The target was the chemotaxis phosphatase CheX-like domain-containing protein from Sulfurimonas.

Target sequence: MMIENIENAAKNFCIHQLGIECQKRKNYKNEKKFIASIDIIVNNGDKYRVFIAANKAFIQGIATLFLEEEKSDMETLQDMTLESANLIVGSAKVIAEESENPYEIGTPFFESIAPFDINYDTMVTLANDTKELIIAVKRLDA

Starting nanobody, numbered sequentially: QVQLVESGGGLVQAGGSLRLSCAASGSFFDFYLQGWYRQAPGKQRELVAAIMASGMKKYADSVKGRFTLSRDNAKNTVYLQMNSLKPEDTAVYYCNVYGFSKYWGQGTQVTVSS

Predicted complex (target, then binder):
């Protein structure tokens, strides 16, 4: 399933890049998330929107990893949110190609900084300590 | 397999210029986080410059105004133009392209003589 590949890609990113084990949670905290989306187009023409929603602690962790910044400004955190969507969903695309289920992905788009309140079809929450990441997938109508 | 090839290093006098290139094989330029890092003898590897999905560029304080990062997506290549080089810039320079999060080049030596 699409969300399972994205979840696995995100867990791999957590352990191999951030050095933390992200564990699945039933619920997520009601706090502001940095939210980006990236679209997926399957060979049959079906289109999906993947939302990557992460709290500030998660996104700052990525900025610290890549930019060696302990405290980043808002513009940098927004850009790093786009990069996290690209890295996670792009890694999931590689997994899908290895399973002979290829699809195309678009350019990530920054949605908002807000509590997560987006309509979705499937969702998973990953967390470790103060860091939290929501992955949500919504099928788009033609 | 993804392979990264750095080039353009060498020996240069202080005040001189070099242009580093990082050419990537494969189609991973669908993922737009690329950076240059360097490691001097006895020191930890440090970020020099990065270009993000938005096109925003970040530079280490020590190189701001002297180094310029650029990207040619058609050629899967990232360039680092290094001007006004100082002996402190002496290091092995590595590129990284985060399409698959783990790919590093073998590095290119830059030596700046006083």

All structures and outcomes here were computed predictions, untested by experiment.

The p.Ala53Ile and p.Ser54Arg changes helped predicted binding. In the binder's CDR2, Ile53 kept alanine's backbone hydrogen bond to target Glu83 and added packing against Leu82, Glu83 and Pro108. Arg54 replaced serine's hydrogen bond to target Asp79 with a salt bridge and also lay against Leu82. Extra burial and charge pairing could both have contributed, and this variant became the working design.

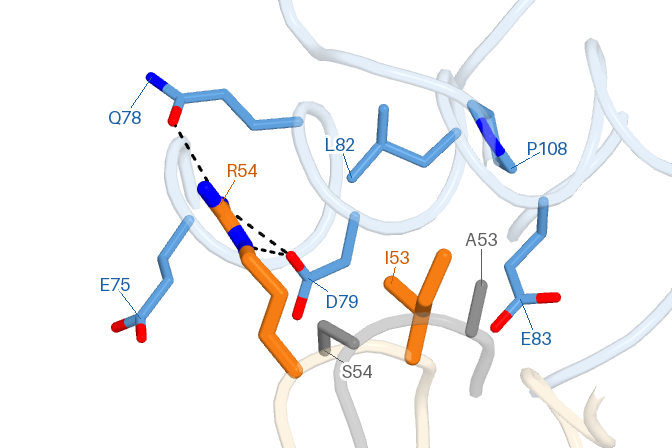
Substitutions p.Ala53Ile and p.Ser54Arg near target Asp79, Leu82, Glu83 and Pro108, with old side chains gray, new ones orange and target residues blue. Here and below, any dashes link polar atoms that lie close in one sampled model; only those that persist from model to model count as bonds in the text.

Consider p.Tyr98Arg with p.Gly99Ile, in CDR3. Predicted affinity was neither raised nor lowered relative to the working design, which was retained. Tyr98 had rested on target Phe66, whereas arginine only grazed Leu87. Neither residue at binder position 99 made lasting contact. The aromatic contact seemed dispensable here.

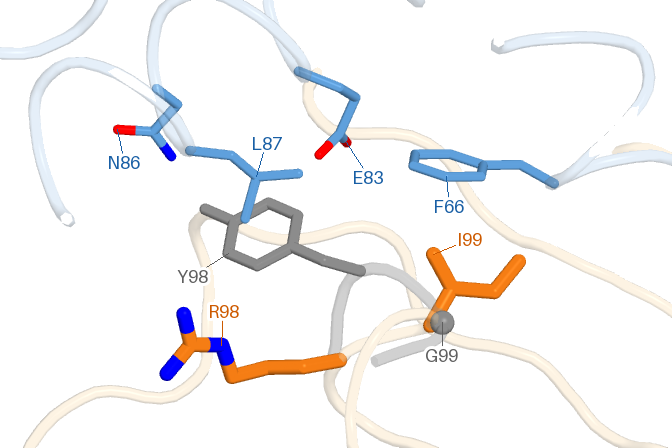
Substitutions p.Tyr98Arg and p.Gly99Ile near target Phe66 and Leu87.

Next came p.Asp30Gly and p.Arg54Thr, which left modelled binding about the same and were not kept. In CDR1, Gly30 brushed target Asn86, where aspartate had made no stable contact. Thr54 gave up the salt bridge but hydrogen-bonded to target Asp79, which binder Met56 now also touched. A neutral hydrogen-bond donor could apparently serve there.

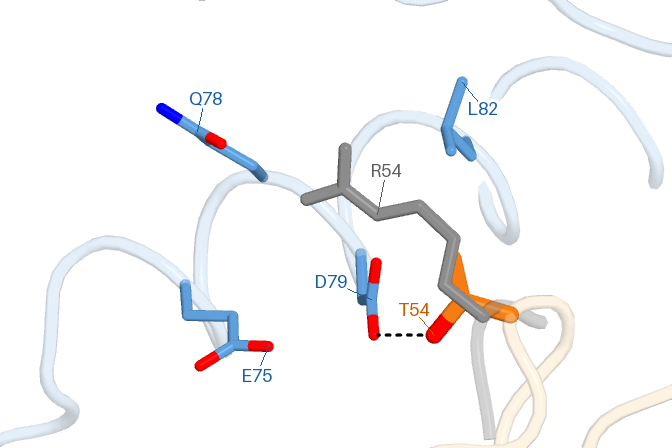
Substitution p.Arg54Thr near target Asp79 and Leu82.

As a result of p.Arg54Val and p.Tyr98Arg, predicted affinity decreased sharply. No reliable binding arrangement emerged, so new contacts could not be read. Arg98 had been tolerated earlier, casting suspicion on valine, which resembles threonine in shape but cannot hydrogen-bond to target Asp79.

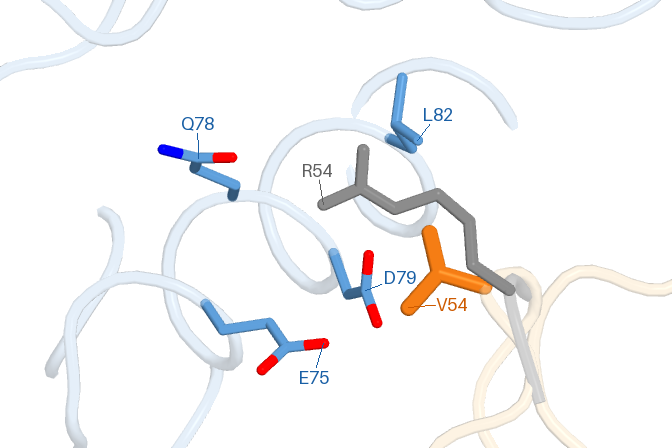
Substitution p.Arg54Val, laid onto the earlier design's pose, near target Asp79 and Leu82.

The variant with p.Ile53Lys and p.Tyr98Val behaved as a severely compromised binder in the prediction. It too could not be placed with confidence. Lysine put a charge where isoleucine had covered the target's hydrophobic Leu82 and Pro108, and valine removed the ring that met Phe66. Either might have been responsible.

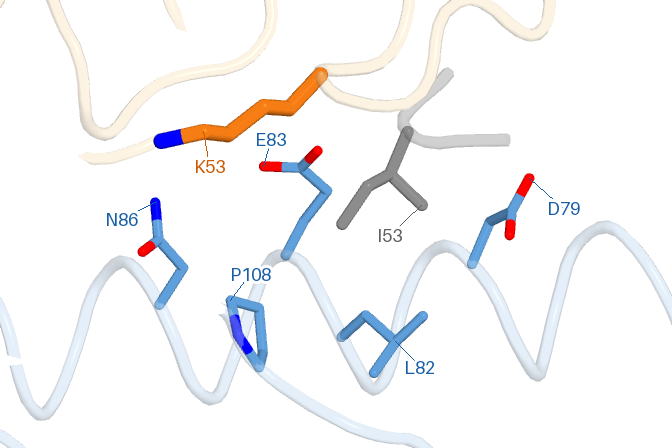
Substitution p.Ile53Lys near target Leu82, Glu83 and Pro108.

The p.Tyr32His and p.Phe100Leu changes were neutral for predicted binding and were set aside. In CDR1, Tyr32 had packed against target Asn86; histidine only skimmed it and Glu83. In CDR3, leucine lost Phe100's faint contacts with target Phe13 and Gln17. Fresh packing of binder Phe31 on target Leu87, and binder Tyr98 on target Ile62, may have compensated.

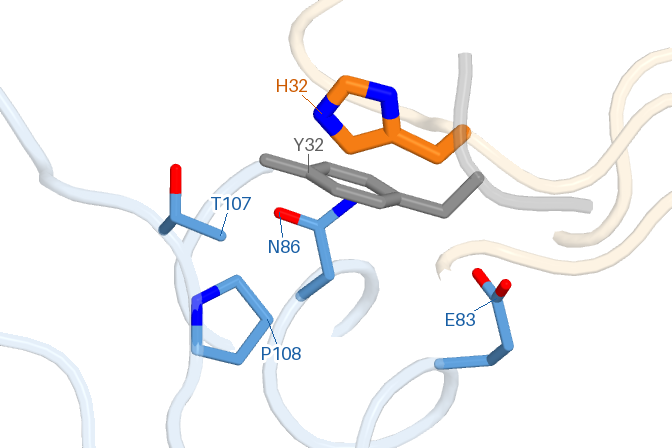
Substitution p.Tyr32His near target Glu83 and Asn86.

Consider p.Asp30Asn with p.Leu33Arg. Predicted affinity was lowered. Asn30 lightly touched target Gly90, Ser91 and Val94. CDR1's Leu33 had spanned target Phe66 and Glu83, with a backbone hydrogen bond to the latter; arginine engaged only Phe66, packing there and bonding to its backbone. The binder shifted and formed some new contacts, but its framework Leu47 lost hold of target Leu67 and Glu68. Arginine was probably too long for this spot.

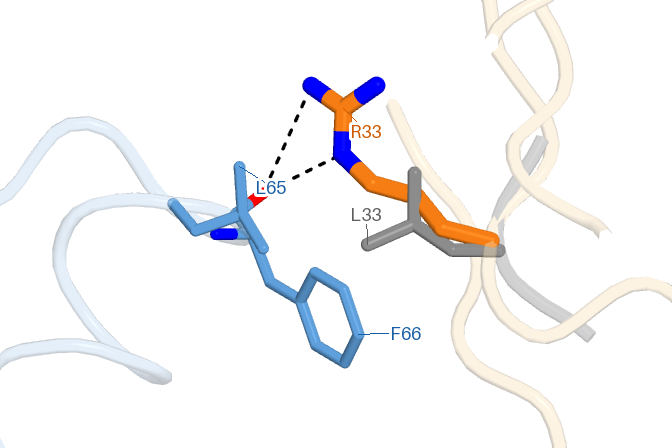
Substitution p.Leu33Arg near target Leu65 and Phe66, with the old binder laid onto the new pose.

Turning to p.Leu33Ser and p.Arg54Lys, the pair badly hurt modelled binding. Ser33 hydrogen-bonded to target Glu83 but no longer reached Phe66. Lys54 kept its contact with target Leu82 yet missed Asp79, suggesting that positive charge alone could not replace arginine's broad hydrogen-bonding tip.

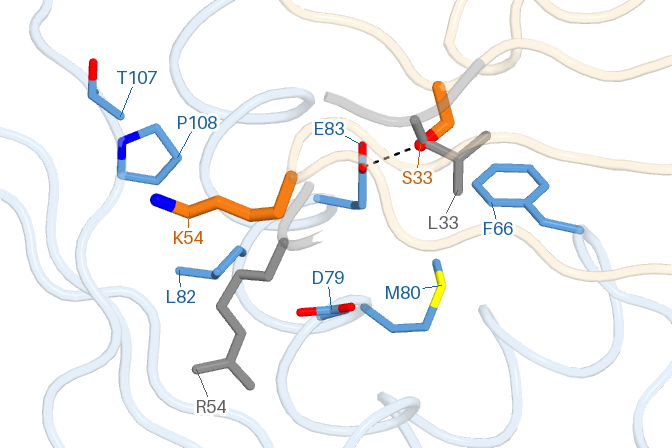
Substitutions p.Leu33Ser and p.Arg54Lys near target Phe66, Asp79, Leu82 and Glu83.

After p.Tyr32Asp and p.Phe100Tyr, predicted affinity held, and the working design stood. Asp32 retained only a trace of tyrosine's packing on target Asn86, while Tyr100 traded glancing contacts for packing on target Val94. A small loss and a small gain may have cancelled.

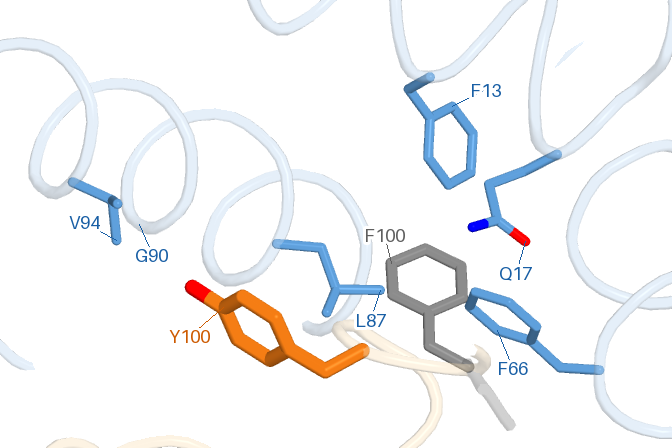
Substitution p.Phe100Tyr near target Phe13, Gln17 and Val94.

The variant with p.Tyr98His and p.Phe100Ser behaved in the model as a binder equivalent to the working design and was not adopted. His98 leaned on target Leu87 instead of Phe66, and Ser100 hydrogen-bonded to target Gln17, which phenylalanine had scarcely touched. CDR3 evidently accepted smaller, polar side chains.

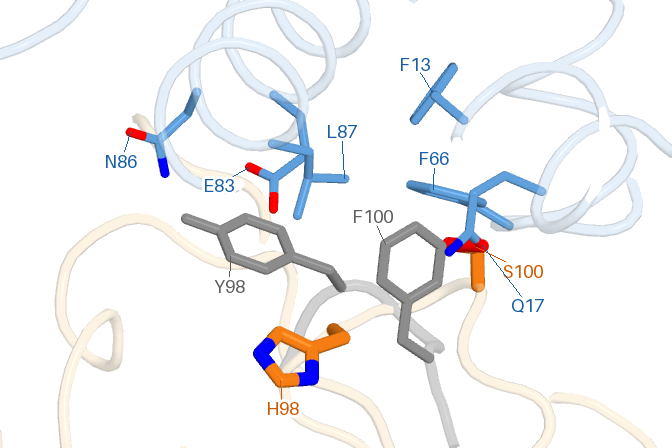
Substitutions p.Tyr98His and p.Phe100Ser near target Gln17, Phe66 and Leu87.

The p.Phe100Tyr and p.Lys102Trp changes were neutral for predicted binding and were dropped. Tyr100 settled against target Ser91 and Val94. Where CDR3's Lys102 had made no persistent contact, tryptophan hydrogen-bonded to target Gln17 and packed against Leu65 and Phe66. The contacts did not explain why this added surface brought no benefit.

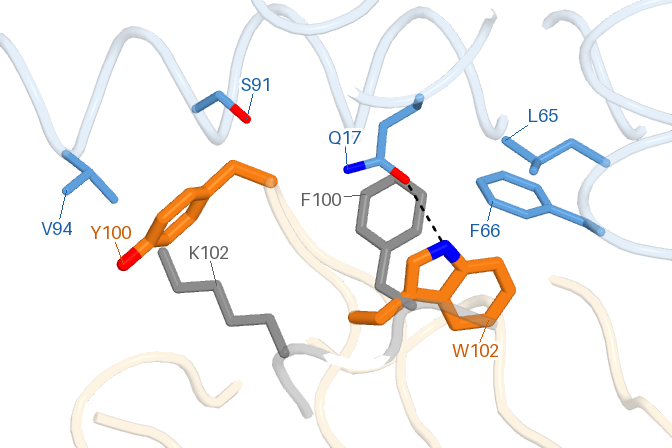
Substitutions p.Phe100Tyr and p.Lys102Trp near target Gln17, Leu65, Phe66 and Val94, with the old binder laid onto the new pose.

Consider p.Tyr32Phe with p.Leu33Val. Predicted affinity was greatly lowered. Phe32 packed on target Leu87 rather than Asn86. Val33 still touched target Phe66 and Glu83 but lost the backbone hydrogen bond, and binder Met52 parted from target Asp79. Because position 32 had tolerated less conservative replacements, the shorter, beta-branched valine was the likelier cause.

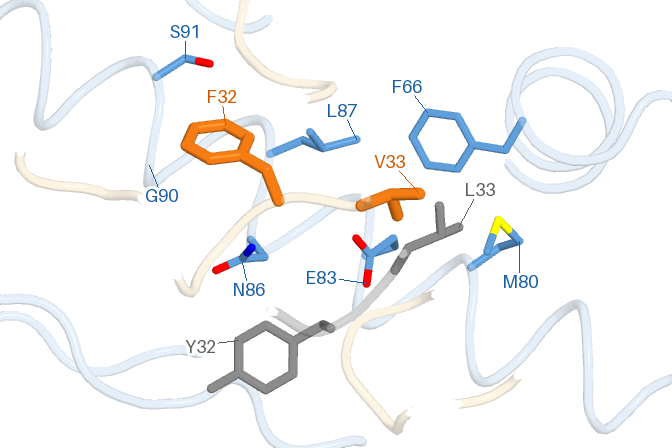
Substitutions p.Tyr32Phe and p.Leu33Val near target Phe66, Glu83, Asn86 and Leu87.

Next were p.Phe29Trp and p.Phe100Arg, which strongly hurt modelled binding. CDR1's Phe29 had only grazed target Asn86, whereas tryptophan lay across Gly90, Ser91 and Val94. Arg100 made a backbone hydrogen bond to target Gln17. However, binder Ile53 left target Leu82, so the added bulk may have unseated CDR2.

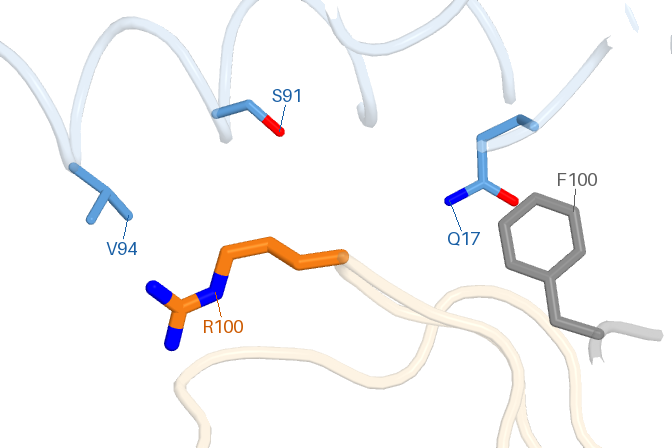
Substitution p.Phe100Arg near target Gln17, Ser91 and Val94, with the old binder laid onto the new pose.

As a result of p.Tyr32Ser and p.Lys58Leu, predicted affinity decreased steeply. The model found no dependable placement. Serine removed the ring beside target Asn86. CDR2's Lys58 had packed on target Leu67, salt-bridged Glu69 and hydrogen-bonded to Thr76; leucine could make neither polar interaction, which was probably the greater loss.

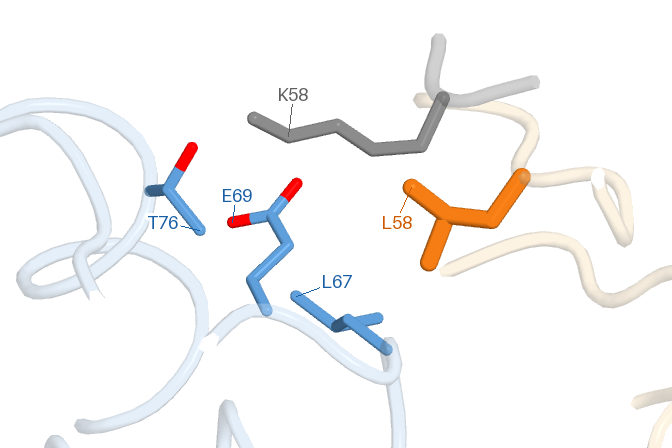
Substitution p.Lys58Leu near target Leu67, Glu69 and Thr76.

The variant with p.Phe29Leu and p.Arg54Gly behaved as a heavily compromised binder in the prediction. Neither new residue stayed in touch with the target. Phe29 had offered little direct contact, but Arg54 had held target Asp79 and Leu82, again pointing to the importance of that attachment.

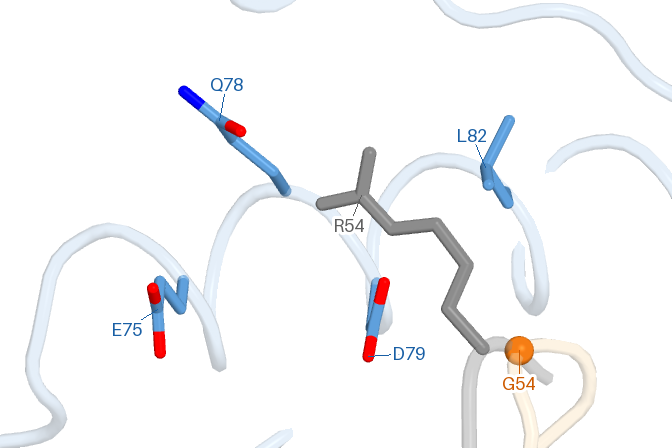
Substitution p.Arg54Gly near target Asp79 and Leu82.

The p.Phe28Asn and p.Phe100Ser changes greatly helped predicted binding. CDR1's Phe28 had made no sustained contact, whereas asparagine hydrogen-bonded to target Glu97, made a backbone hydrogen bond with Lys93 and packed on Val94. Binder Phe29 also gained packing on target Leu87, and binder Asp30 a backbone hydrogen bond with target Asn86. Ser100 gave up phenylalanine's faint contacts. Better seating of CDR1 seemed the likely explanation, although neither substitution was tried alone. This became the working design.

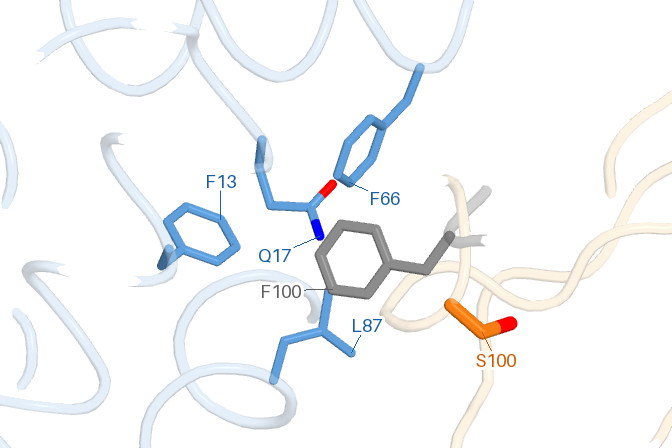
Substitution p.Phe100Ser near target Phe13 and Gln17.

Consider p.Asn28Leu with p.Arg54Lys. Predicted affinity was lowered far below that of the new working design. Leu28 lost all of asparagine's contacts, and binder Phe29 came away from target Leu87 and Gly90. Lys54 again kept only target Leu82, forfeiting arginine's salt bridge to Asp79 and hydrogen bond to Gln78. Both loops appeared to need their polar anchors.

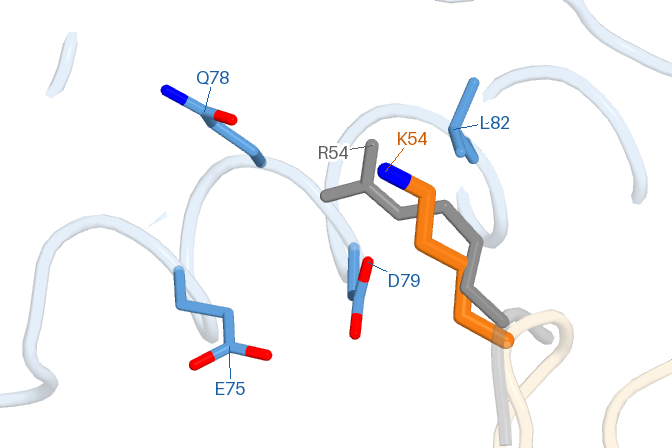
Substitution p.Arg54Lys near target Gln78, Asp79 and Leu82.

Turning to p.Met56Arg and p.Tyr98Phe, the pair helped modelled binding. In CDR2, Met56 had simply packed against target Glu75, Thr76 and Asp79. Arginine suited this acidic patch, forming salt bridges with Asp73 and Glu75 and a hydrogen bond to Thr76. Phe98 kept tyrosine's contacts with target Phe66 and Leu87 and added Phe13, Gln17, Ile62 and Glu83, perhaps sitting deeper without the hydroxyl. Although binder Met52 lost contact with target Leu67, both substitutions were carried forward.

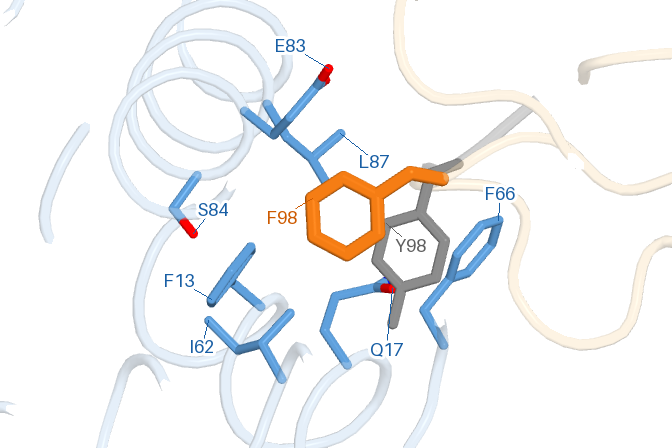
Substitution p.Tyr98Phe near target Phe13, Ile62, Phe66 and Leu87.

The best design overall combined p.Phe28Asn, p.Ala53Ile, p.Ser54Arg, p.Met56Arg, p.Tyr98Phe and p.Phe100Ser. It was predicted to bind far better than the starting nanobody, with a confidently modelled interface.

Final sequence: QVQLVESGGGLVQAGGSLRLSCAASGSNFDFYLQGWYRQAPGKQRELVAAIMIRGRKKYADSVKGRFTLSRDNAKNTVYLQMNSLKPEDTAVYYCNVFGSSKYWGQGTQVTVSS

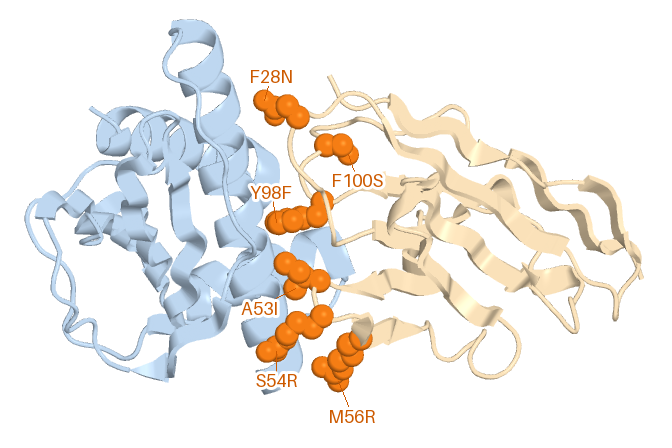
The final complex, with the target pale blue, the binder pale orange and side chains differing from the start as orange spheres.

The predictions favored a CDR2 that matched the target's acidic surface: binder Arg54 at target Asp79, Arg56 at Asp73 and Glu75, and Lys58 at Glu69. They also favored well-fitted hydrophobic side chains, with binder Ile53 over target Leu82 and Pro108, Leu33 between Phe66 and Glu83, and Phe98 among Phe13, Ile62, Phe66 and Leu87. Small, polar Asn28 appeared to secure CDR1 at target Lys93 and Glu97, while the binder's framework Tyr37 and Leu47 held the target stretch from Phe66 to Glu68.

Binder positions 32 and 100 accepted several side chains, though not in every pairing. Since substitutions came in pairs, individual effects remained inferences. With that caution, the predictions argued against replacing Leu33 or Phe29, putting lysine at 53 or leucine at 28 or 58, and using any residue at 54 that failed to engage target Asp79.